# Designing a minibinder against a bacterial OsmC family protein

The target is an OsmC family protein from bacteria.

Target sequence: MSTSLRTYETHARTTPVFGRVLVSSRNHHIVVDGPVGNGCPGEALTPPEIFLGAVASCGAELISVIARDEKVPLGGVEVTVTGSVDRSRQPRTDVTLFNSVHVDITLSGTDGAKAAALVEGFKRR

Starting binder sequence: GSTFSMTYNGIAFLAFVFLKFAGVDSDDEDVRRLYELLDESEDGSEEGDDEMLELMERIYERYPHRYSPHQRSFLEFLLESARSFLELQRQ

Predicted starting complex, target first:
């Protein structure tokens, strides 16, 4: 059985503006922020939104890769991921967990049967 | 275009993440059953949650030497979180 190790590294640093954090990986940079209700500027995506964005973008990319590999025509992919937190039903005090996660996937530029096959492939990979 | 929607409760979402990080064998019967439960849980149902946790634990214990220390720590975090969700459901 063959294995390989891939390592991903990111850095996060606070700034003089409360709640505004600079995040980098390799030579790429984004700003991460928090909600105005916590005293943050509210001018950038929050940590939970960045996490959900990683899920959504991974889904969209994977569907596109499957379509390319199986030579299925595909015009576009939209993935919306909604995570819900119920503070009264948190299983742990050290970490906030999503009580539910909802995923909407819209495919364009392919027929319905091929679209369904792409989504099923996404679920398995 | 075509639109598809799925809803996963907390345990189902943790199980999905577990499958992605556990380096699972697609021929494993427990892995196949866990995917079947996830398909049945796309409406947010809690009906299969107990079995999901049992399968996650069996899969995790099958190859204890397979994981690096960080991977092991993360998988155990997922299992602990799922157990805690089940405890909440019993209240």
């Amino acid at each position: 059985m063959s294995t390989s190790l891939r390592t991903y590294e990111t850095h996060a640093r606070t700034t003089p503006v409360f709640g505004r954090v600079l995040v980098s990986s390799r030579n790429h940079h984004i700003v991460v922020d928090g909600p105005v209700g916590n005293g943050c500027p509210g001018e950038a995506l929050t940590p939970p939104e960045i996490f959900l964005g990683a899920v959504a973008s991974c889904g969209a990319e994977l569907i596109s890769v499957i379509a390319r590999d199986e030579k299925v025509p595909l015009g576009g992919v939209e993935v919306t991921v909604t995570g819900s937190v119920d503070r009264s039903r948190q299983p742990r005090t050290d970490v906030t967990l999503f009580n539910s996660v909802h995923v909407d996937i819209t495919l364009s530029g392919t027929d319905g049967a091929k679209a369904a096959a792409l989504v099923e492939g996404f679920k398995r990979r | 275009g075509s639109t598809f929607s799925m809803t996963y409760n907390g345990i189902a979402f943790l199980a999905f993440v577990f499958l992605k990080f556990a380096g699972v064998d697609s021929d494993d019967e427990d892995v196949r059953r866990l995917y079947e439960l996830l398909d049945e849980s796309e409406d947010g149902s809690e009906e299969g949650d107990d079995e999901m946790l049992e399968l996650m634990e069996r899969i995790y214990e099958r190859y204890p030497h397979r994981y690096s220390p960080h991977q092991r720590s993360f998988l155990e975090f997922l299992l602990e979180s799922a157990r805690s969700f089940l405890e909440l459901q019993r209240q």

Everything said here about structures and binding comes from computed predictions, not measurements.

## 1. Positions 8 and 77

Changing the binder's tyrosine 8 to phenylalanine and phenylalanine 77 to methionine gives a variant that ranks worse than its parent sequence, the starting design. Position 8, in the binder's first strand, keeps its backbone hydrogen bond to target Val101. In the fourth helix, Phe77 packs against target Arg92 and Val95, whereas Met77 only grazes Arg92. A flexible chain may cover that patch less well than a flat ring, though the missing hydroxyl of Tyr8 could also matter.

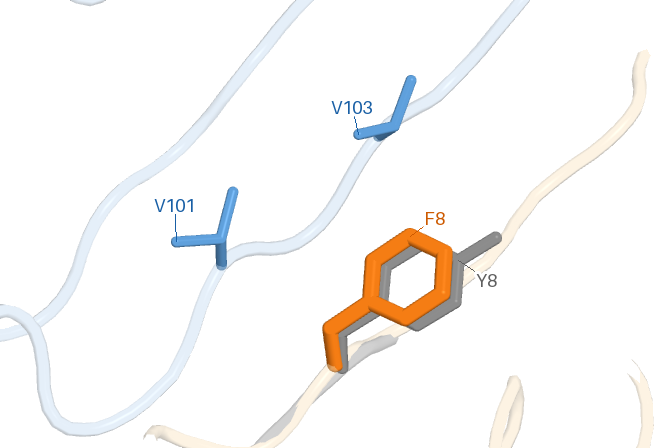
Tyrosine 8 to phenylalanine beside target Val101 and Val103, with the old side chain gray, the new one orange and target residues blue. The close-ups each come from a single predicted structure, whose polar contacts are dashed; the text goes by what most predictions agree on, which may be fewer bonds.

## 2. Positions 6 and 16

With methionine 6 to glutamate and phenylalanine 16 to glutamine, the binder ranks worse. Met6, in the first strand, rests on target Val103 and Lys123. Glu6 keeps the backbone bonds and forms a salt bridge with Lys123, but leaves Val103, so the charge pair may be a poor trade for hydrophobic packing. In the first helix, Gln16 also gives up the light touch Phe16 has on target Lys123.

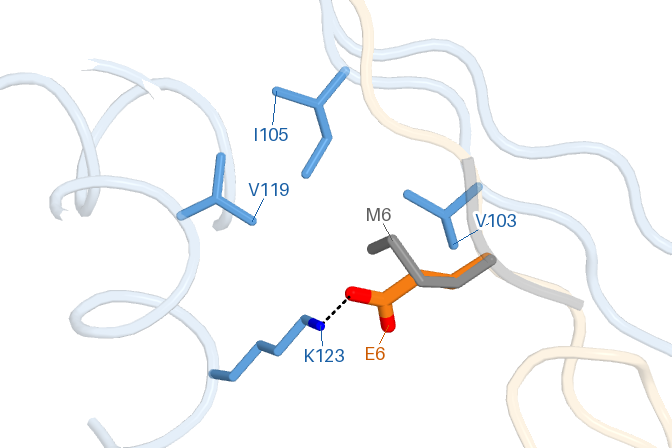
Methionine 6 to glutamate, with target Val103, Ile105, Val119 and Lys123.

## 3. Positions 4 and 42

This variant combines phenylalanine 4 to isoleucine with glutamate 42 to aspartate, and it ranks worse. In the first strand, Ile4 takes over the ring's contacts with target Ala115, Ala116 and Val119. Asp42, in a binder loop, preserves the salt bridge to target Lys123, which binder Asp39 now joins. These contacts do not explain the drop.

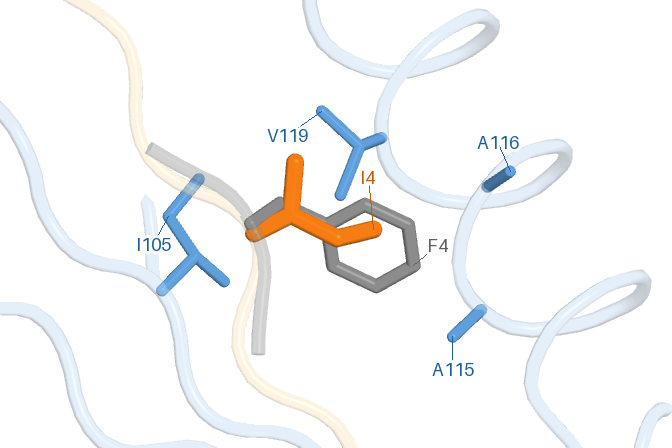
Phenylalanine 4 to isoleucine among target Ile105, Ala115, Ala116 and Val119.

## 4. Positions 4 and 9

Pairing phenylalanine 4 to isoleucine with asparagine 9 to serine leaves the ranking about level, and the parent sequence stays. Ile4 again keeps the backbone bond to target Ile105 and the same hydrophobic packing. At the end of the strand, Ser9 brushes target Asn99 and Ser100 as lightly as Asn9 does. Isoleucine appears tolerated, which casts suspicion on Asp42 in the previous variant.

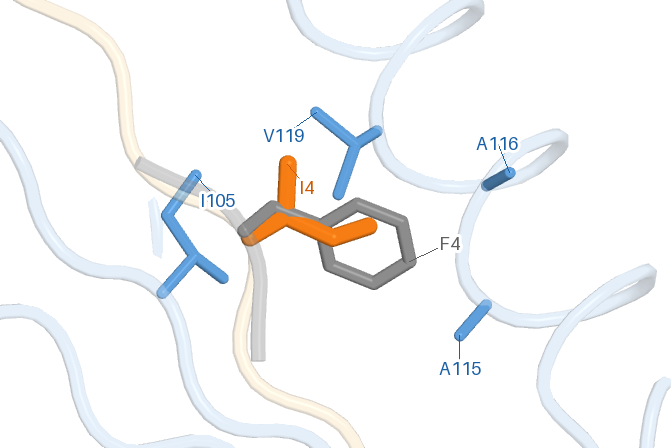
Phenylalanine 4 to isoleucine, facing target Ile105, Ala115, Ala116 and Val119.

## 5. Positions 13 and 20

A worse ranking follows from phenylalanine 13 to leucine plus lysine 20 to arginine, both in the binder's first helix. Phe13 packs on target Phe51 and Val101, while Leu13 lies against Ser100 and Val101, losing the aromatic partner. Arg20 fails to keep the hydrogen bond from Lys20 to the backbone of target Arg125, and binder Ser81 loses its bond to target Arg92. Any of these losses could contribute.

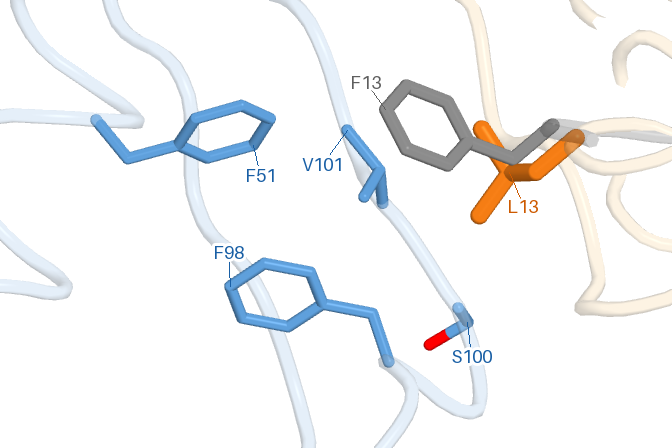
Phenylalanine 13 to leucine near target Phe51, Phe98, Ser100 and Val101.

## 6. Positions 5 and 6

Replacing serine 5 with asparagine and methionine 6 with glutamine makes the binder rank worse. Asn5 lies against target His102 and Asp104 without the hydrogen bond Ser5 makes to Asp104. Gln6 holds the strand pairing but no longer packs on target Val103 or Lys123, and the salt bridge from binder Glu42 to Lys123 disappears. Glutamine is close to methionine in size, so its polarity may be the problem.

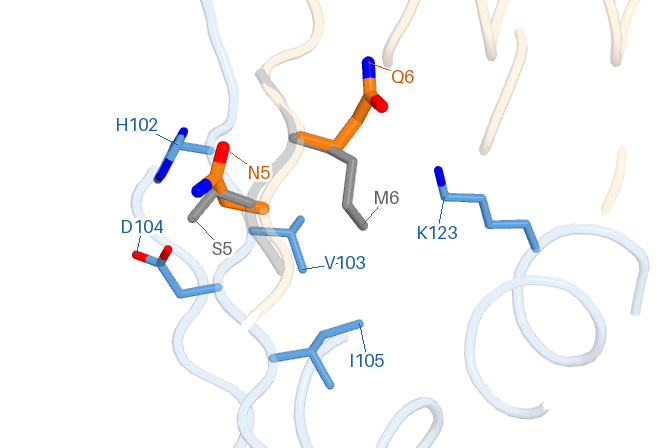
Methionine 6 to glutamine and serine 5 to asparagine, with target His102, Val103, Asp104, Ile105 and Lys123.

## 7. Positions 4 and 17

Phenylalanine 4 to isoleucine, together with valine 17 to leucine, ranks better, and this variant becomes the parent sequence. Ile4 makes the same contacts as before. In the first helix, Val17 has no stable contact with the target, but the longer Leu17 just reaches target Phe51. Since Ile4 brings no gain with its earlier partners, leucine is the likelier contributor, perhaps by filling space beside that ring, though it is never tested alone.

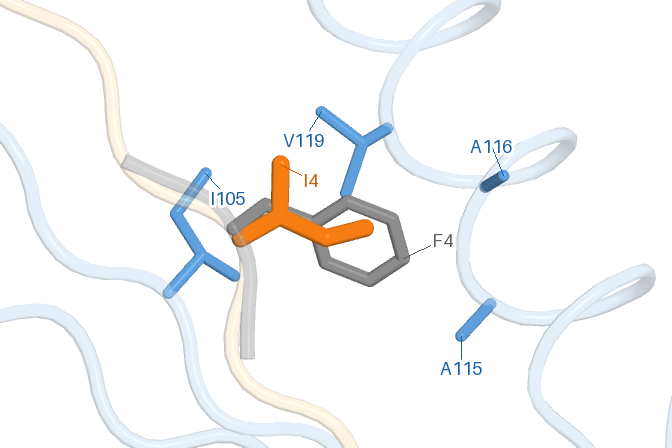
Phenylalanine 4 to isoleucine against target Ile105, Ala115, Ala116 and Val119.

## 8. Positions 5, 6 and 39

The variant with serine 5 to histidine, methionine 6 to lysine and aspartate 39 to tryptophan ranks far worse. His5 still bonds to target Asp104, but Lys6 loses the packing on target Val103 and Lys123 and puts a positive charge near the latter. In the second helix, Trp39 packs on target Phe122 and Lys123, removing both an unfavorable approach to Glu120 and a salt bridge with Arg124.

The strand's grip also seems to shift: binder Thr3 loses its bond to target Thr106, and Ile4 exchanges target Ala115 and Ala116 for Ile105.

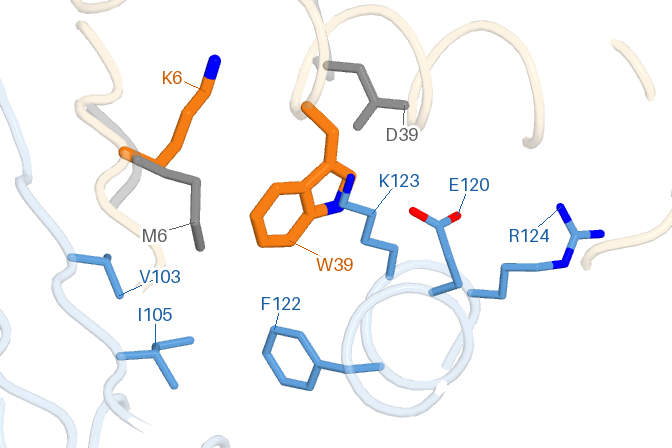
Methionine 6 to lysine and aspartate 39 to tryptophan, with target Val103, Ile105, Glu120, Phe122, Lys123 and Arg124.

## 9. Positions 7, 13 and 77

Threonine 7 to tyrosine, phenylalanine 13 to lysine and phenylalanine 77 to leucine together rank far worse. The prediction finds no reliable placement for this binder, so its new contacts cannot be read. In the parent sequence, Thr7 bonds to target His102, Phe13 packs on Phe51 and Val101, and Phe77 covers Arg92 and Val95. A charged lysine in the hydrophobic site at position 13 is one plausible cause.

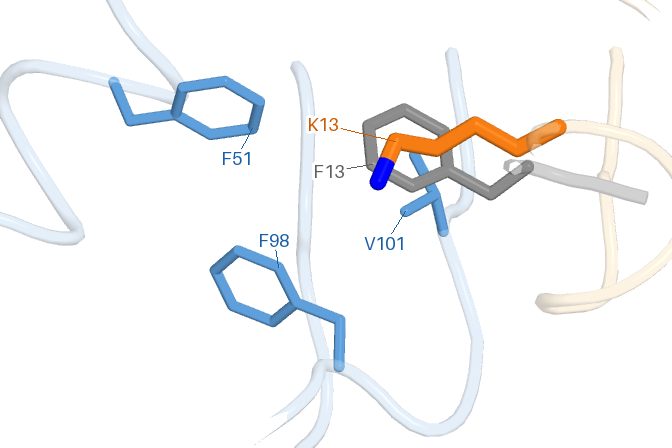
Phenylalanine 13 to lysine, with target Phe51, Phe98 and Val101.

## 10. Positions 10 and 81

The binder ranks worse with glycine 10 to alanine and serine 81 to asparagine. At the start of the first helix, Ala10 keeps the backbone bond to target Asn99 and adds packing against it. In the fourth helix, Asn81 keeps the bond to target Arg92 and reaches Leu97. However, binder Phe77 comes off target Arg92 and Val95, and binder Leu88 off Pro91. The extra bulk may prop the helix away from this target loop.

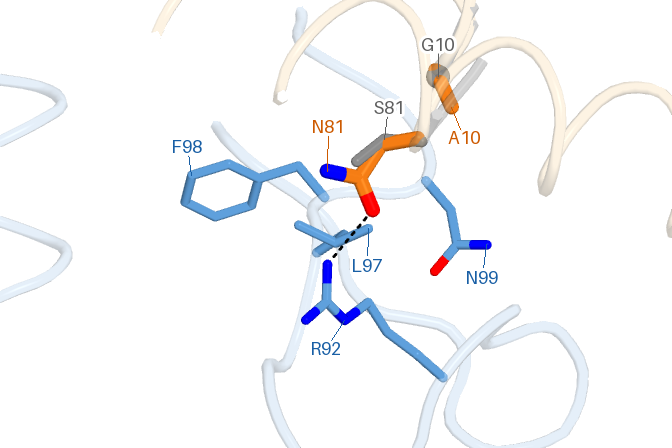
Glycine 10 to alanine and serine 81 to asparagine, with target Arg92, Leu97, Phe98 and Asn99.

## 11. Positions 7 and 8

Here threonine 7 to tyrosine accompanies tyrosine 8 to glutamine, and the variant ranks far worse. Tyr7 packs on and bonds to target Ser100, in place of the bond from Thr7 to His102. Gln8 retains the backbone bond to target Val101. The contact changes look modest for so large a fall, and one possibility is that the Tyr8 ring supports the binder's own fold.

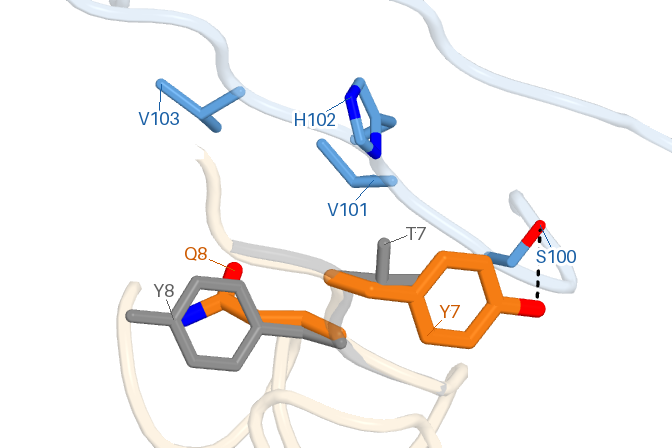
Threonine 7 to tyrosine and tyrosine 8 to glutamine along target Ser100, Val101, His102 and Val103.

## 12. Positions 4 and 13

Changing isoleucine 4 to tyrosine and phenylalanine 13 to methionine ranks far worse than the parent sequence. Tyr4 keeps its packing partners and adds a hydrogen bond to the backbone of target Ala116, although burying a hydroxyl in a hydrophobic site can be costly. Met13 holds target Val101 but loses Phe51, as leucine does.

The fourth helix rearranges its contacts too. Binder Glu80 gains a salt bridge to target Arg92 and Leu88 gains contacts with Arg89 and Gln90, while Phe77 loses Val95 and Ser81 its bond to Arg92.

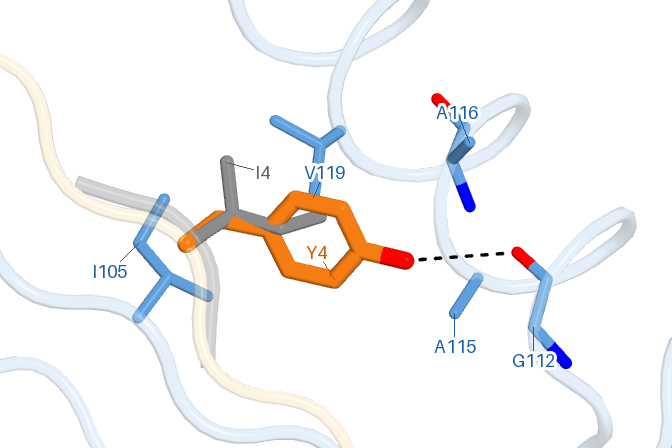
Isoleucine 4 to tyrosine among target Ile105, Gly112, Ala115, Ala116 and Val119.

## 13. Positions 16 and 80

Phenylalanine 16 to leucine with glutamate 80 to leucine makes little difference to the ranking, and neither is kept. Leu16 loses a faint contact with target Phe122. In the fourth helix, Leu80 skims target Arg92 just as Glu80 does, and binder Phe85 picks up target Asn99. Both replaced residues seem peripheral, which would explain the tolerance.

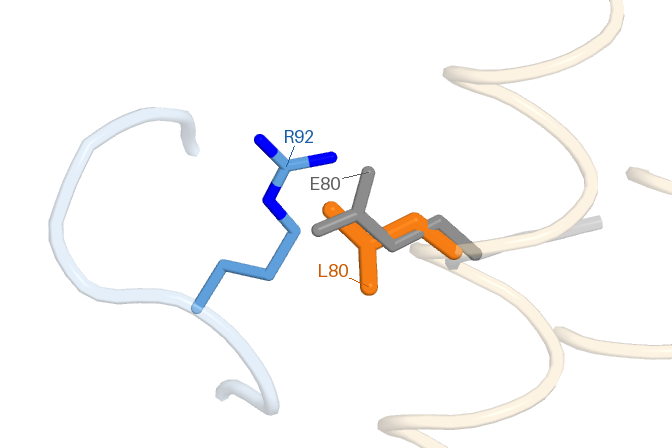
Glutamate 80 to leucine beside target Arg92.

## 14. Positions 2 and 84

The ranking is essentially unchanged by serine 2 to glycine and serine 84 to alanine, so the parent sequence stands. Position 2 pairs with target Leu107 through its backbone, which glycine can also do, and binder Gly1 gains a backbone bond to target Thr110. In the fourth helix, Ala84 sits on target Pro91 as serine does, suggesting that this contact needs no hydroxyl.

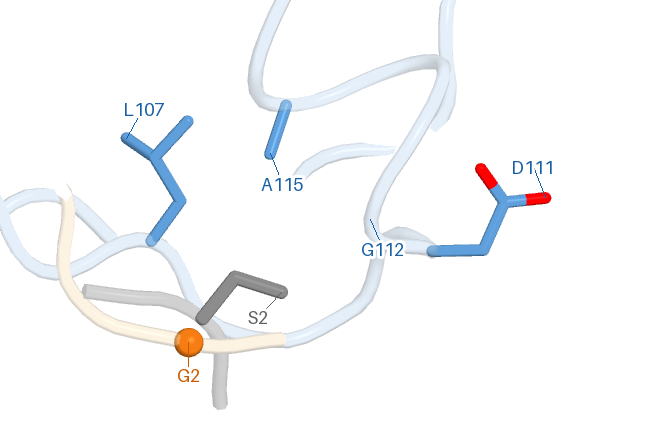
Serine 2 to glycine near target Leu107, Asp111, Gly112 and Ala115.

## 15. Positions 81 and 88

With serine 81 to glutamate and leucine 88 to asparagine, both in the fourth helix, the variant ranks worse. Glu81 forms a salt bridge with target Arg92 and packs on Leu97. Asn88 stays on target Pro91 but swaps packing on Arg89 for a hydrogen bond to its backbone. Binder Phe77 again loses target Arg92 and Val95, hinting that a larger residue at 81 displaces it.

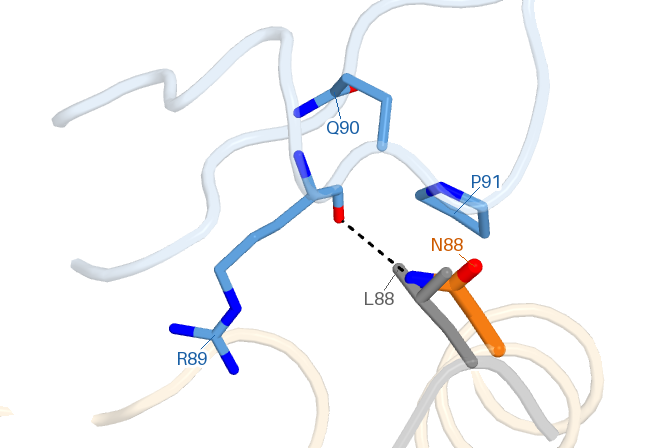
Leucine 88 to asparagine, with target Arg89, Gln90 and Pro91.

## 16. Positions 6 and 10

Methionine 6 to valine combined with glycine 10 to tyrosine ranks far worse. Val6 is hydrophobic but apparently too short, losing the packing on target Val103 and Lys123, along with the backbone bond to His102. Tyr10 packs against target Pro91, Leu97 and Asn99, where it may crowd the fourth helix: binder Phe85 loses Leu97, and Phe77 and Ser81 lose Arg92. New contacts from binder Glu46 to target Arg89 and from Phe77 to Leu97 do not compensate.

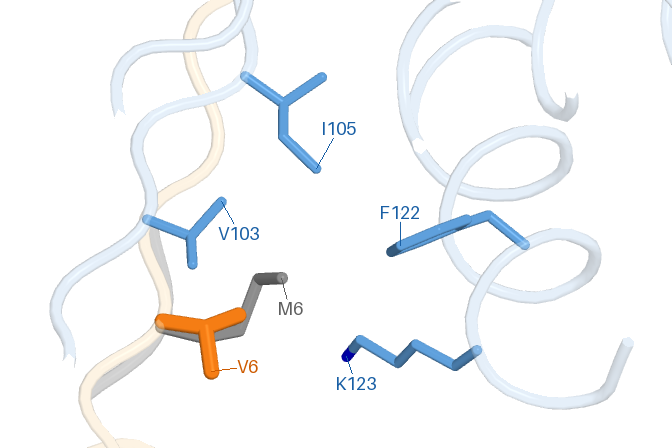
Methionine 6 to valine, with target Val103, Ile105, Phe122 and Lys123.

## 17. Positions 1, 35 and 84

The variant carrying glycine 1 to serine, tyrosine 35 to phenylalanine and serine 84 to alanine ranks better and becomes the parent sequence. At the binder's N-terminus, Ser1 packs on target Ser108, which glycine only brushes. Phe35, in the second helix, keeps the packing on target Arg124, and Ala84 keeps Pro91. Alanine's helix preference could help, but it brings no gain in variant 14, and no replacement can be credited individually.

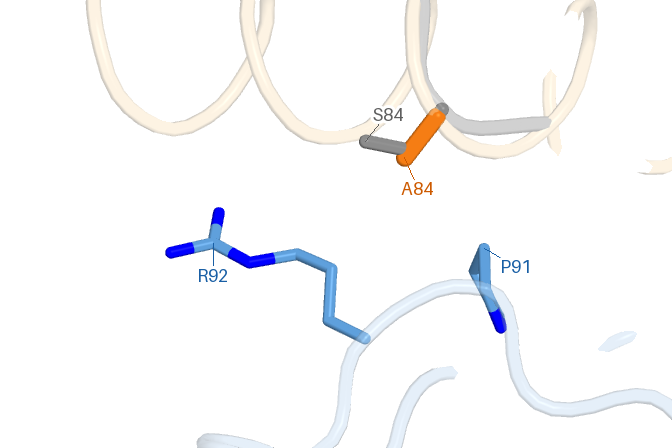
Serine 84 to alanine beside target Pro91 and Arg92.

## 18. Positions 8, 81 and 83

Tyrosine 8 to methionine, serine 81 to asparagine and arginine 83 to alanine give a variant that ranks far worse. Met8 keeps the backbone bond to target Val101, and position 83, in the fourth helix, has no lasting target contact either way. Asn81 again bonds to target Arg92 and reaches Leu97, while binder Phe77 loses Arg92 and Val95 and Leu88 gains Gln90. The fall is steeper than in variant 10, possibly because the ring at position 8 is also gone.

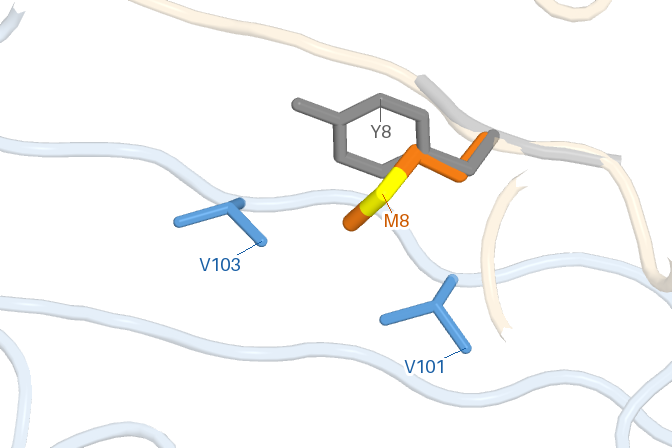
Tyrosine 8 to methionine, with target Val101 and Val103.

## What the predictions favor for this target

The best design is variant 17, which ranks far better than the start and has a confidently predicted interface. It carries Ile4 and Leu17 from variant 7, plus Ser1, Phe35 and Ala84.

Final sequence: SSTISMTYNGIAFLAFLFLKFAGVDSDDEDVRRLFELLDESEDGSEEGDDEMLELMERIYERYPHRYSPHQRSFLEFLLESARAFLELQRQ

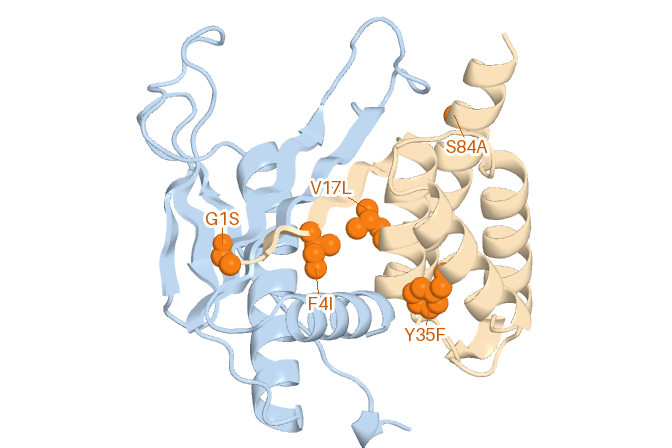
The final complex, with the target pale blue, the binder pale orange and side chains that differ from the start as orange spheres.

Because every variant combines replacements, preferences at single positions are inferences. The predictions favor a binder strand paired backbone to backbone with target residues 101 to 107. Its small polar residues Thr3, Ser5 and Thr7 bond to target Thr106, Asp104 and His102. Position 4 suits a hydrophobic side chain such as isoleucine against target Ala115, Ala116 and Val119. Position 6 favors methionine, long and nonpolar, on target Val103 and Lys123. Tyr8 is best retained, although its target contacts do not show why.

In the first helix, the predictions favor glycine at 10 beside target Asn99, and phenylalanine at 13 against Phe51 and Val101, with leucine nearby at 17. Around the end of the target's helix, binder Phe16 and Lys20 meet Phe122, Phe35 rests on Arg124, and Glu42 pairs with Lys123. Against the target loop from Arg89 to Leu97, the favored surface has hydrophobic Phe77, Phe85 and Leu88, with small residues at 81 and 84.

The predictions disfavor polar, charged or short residues at 6, losing the ring at 13 or 77, and extra bulk at 10 or 81. Variants that gain a salt bridge or hydrogen bond while giving up established hydrophobic packing repeatedly rank worse.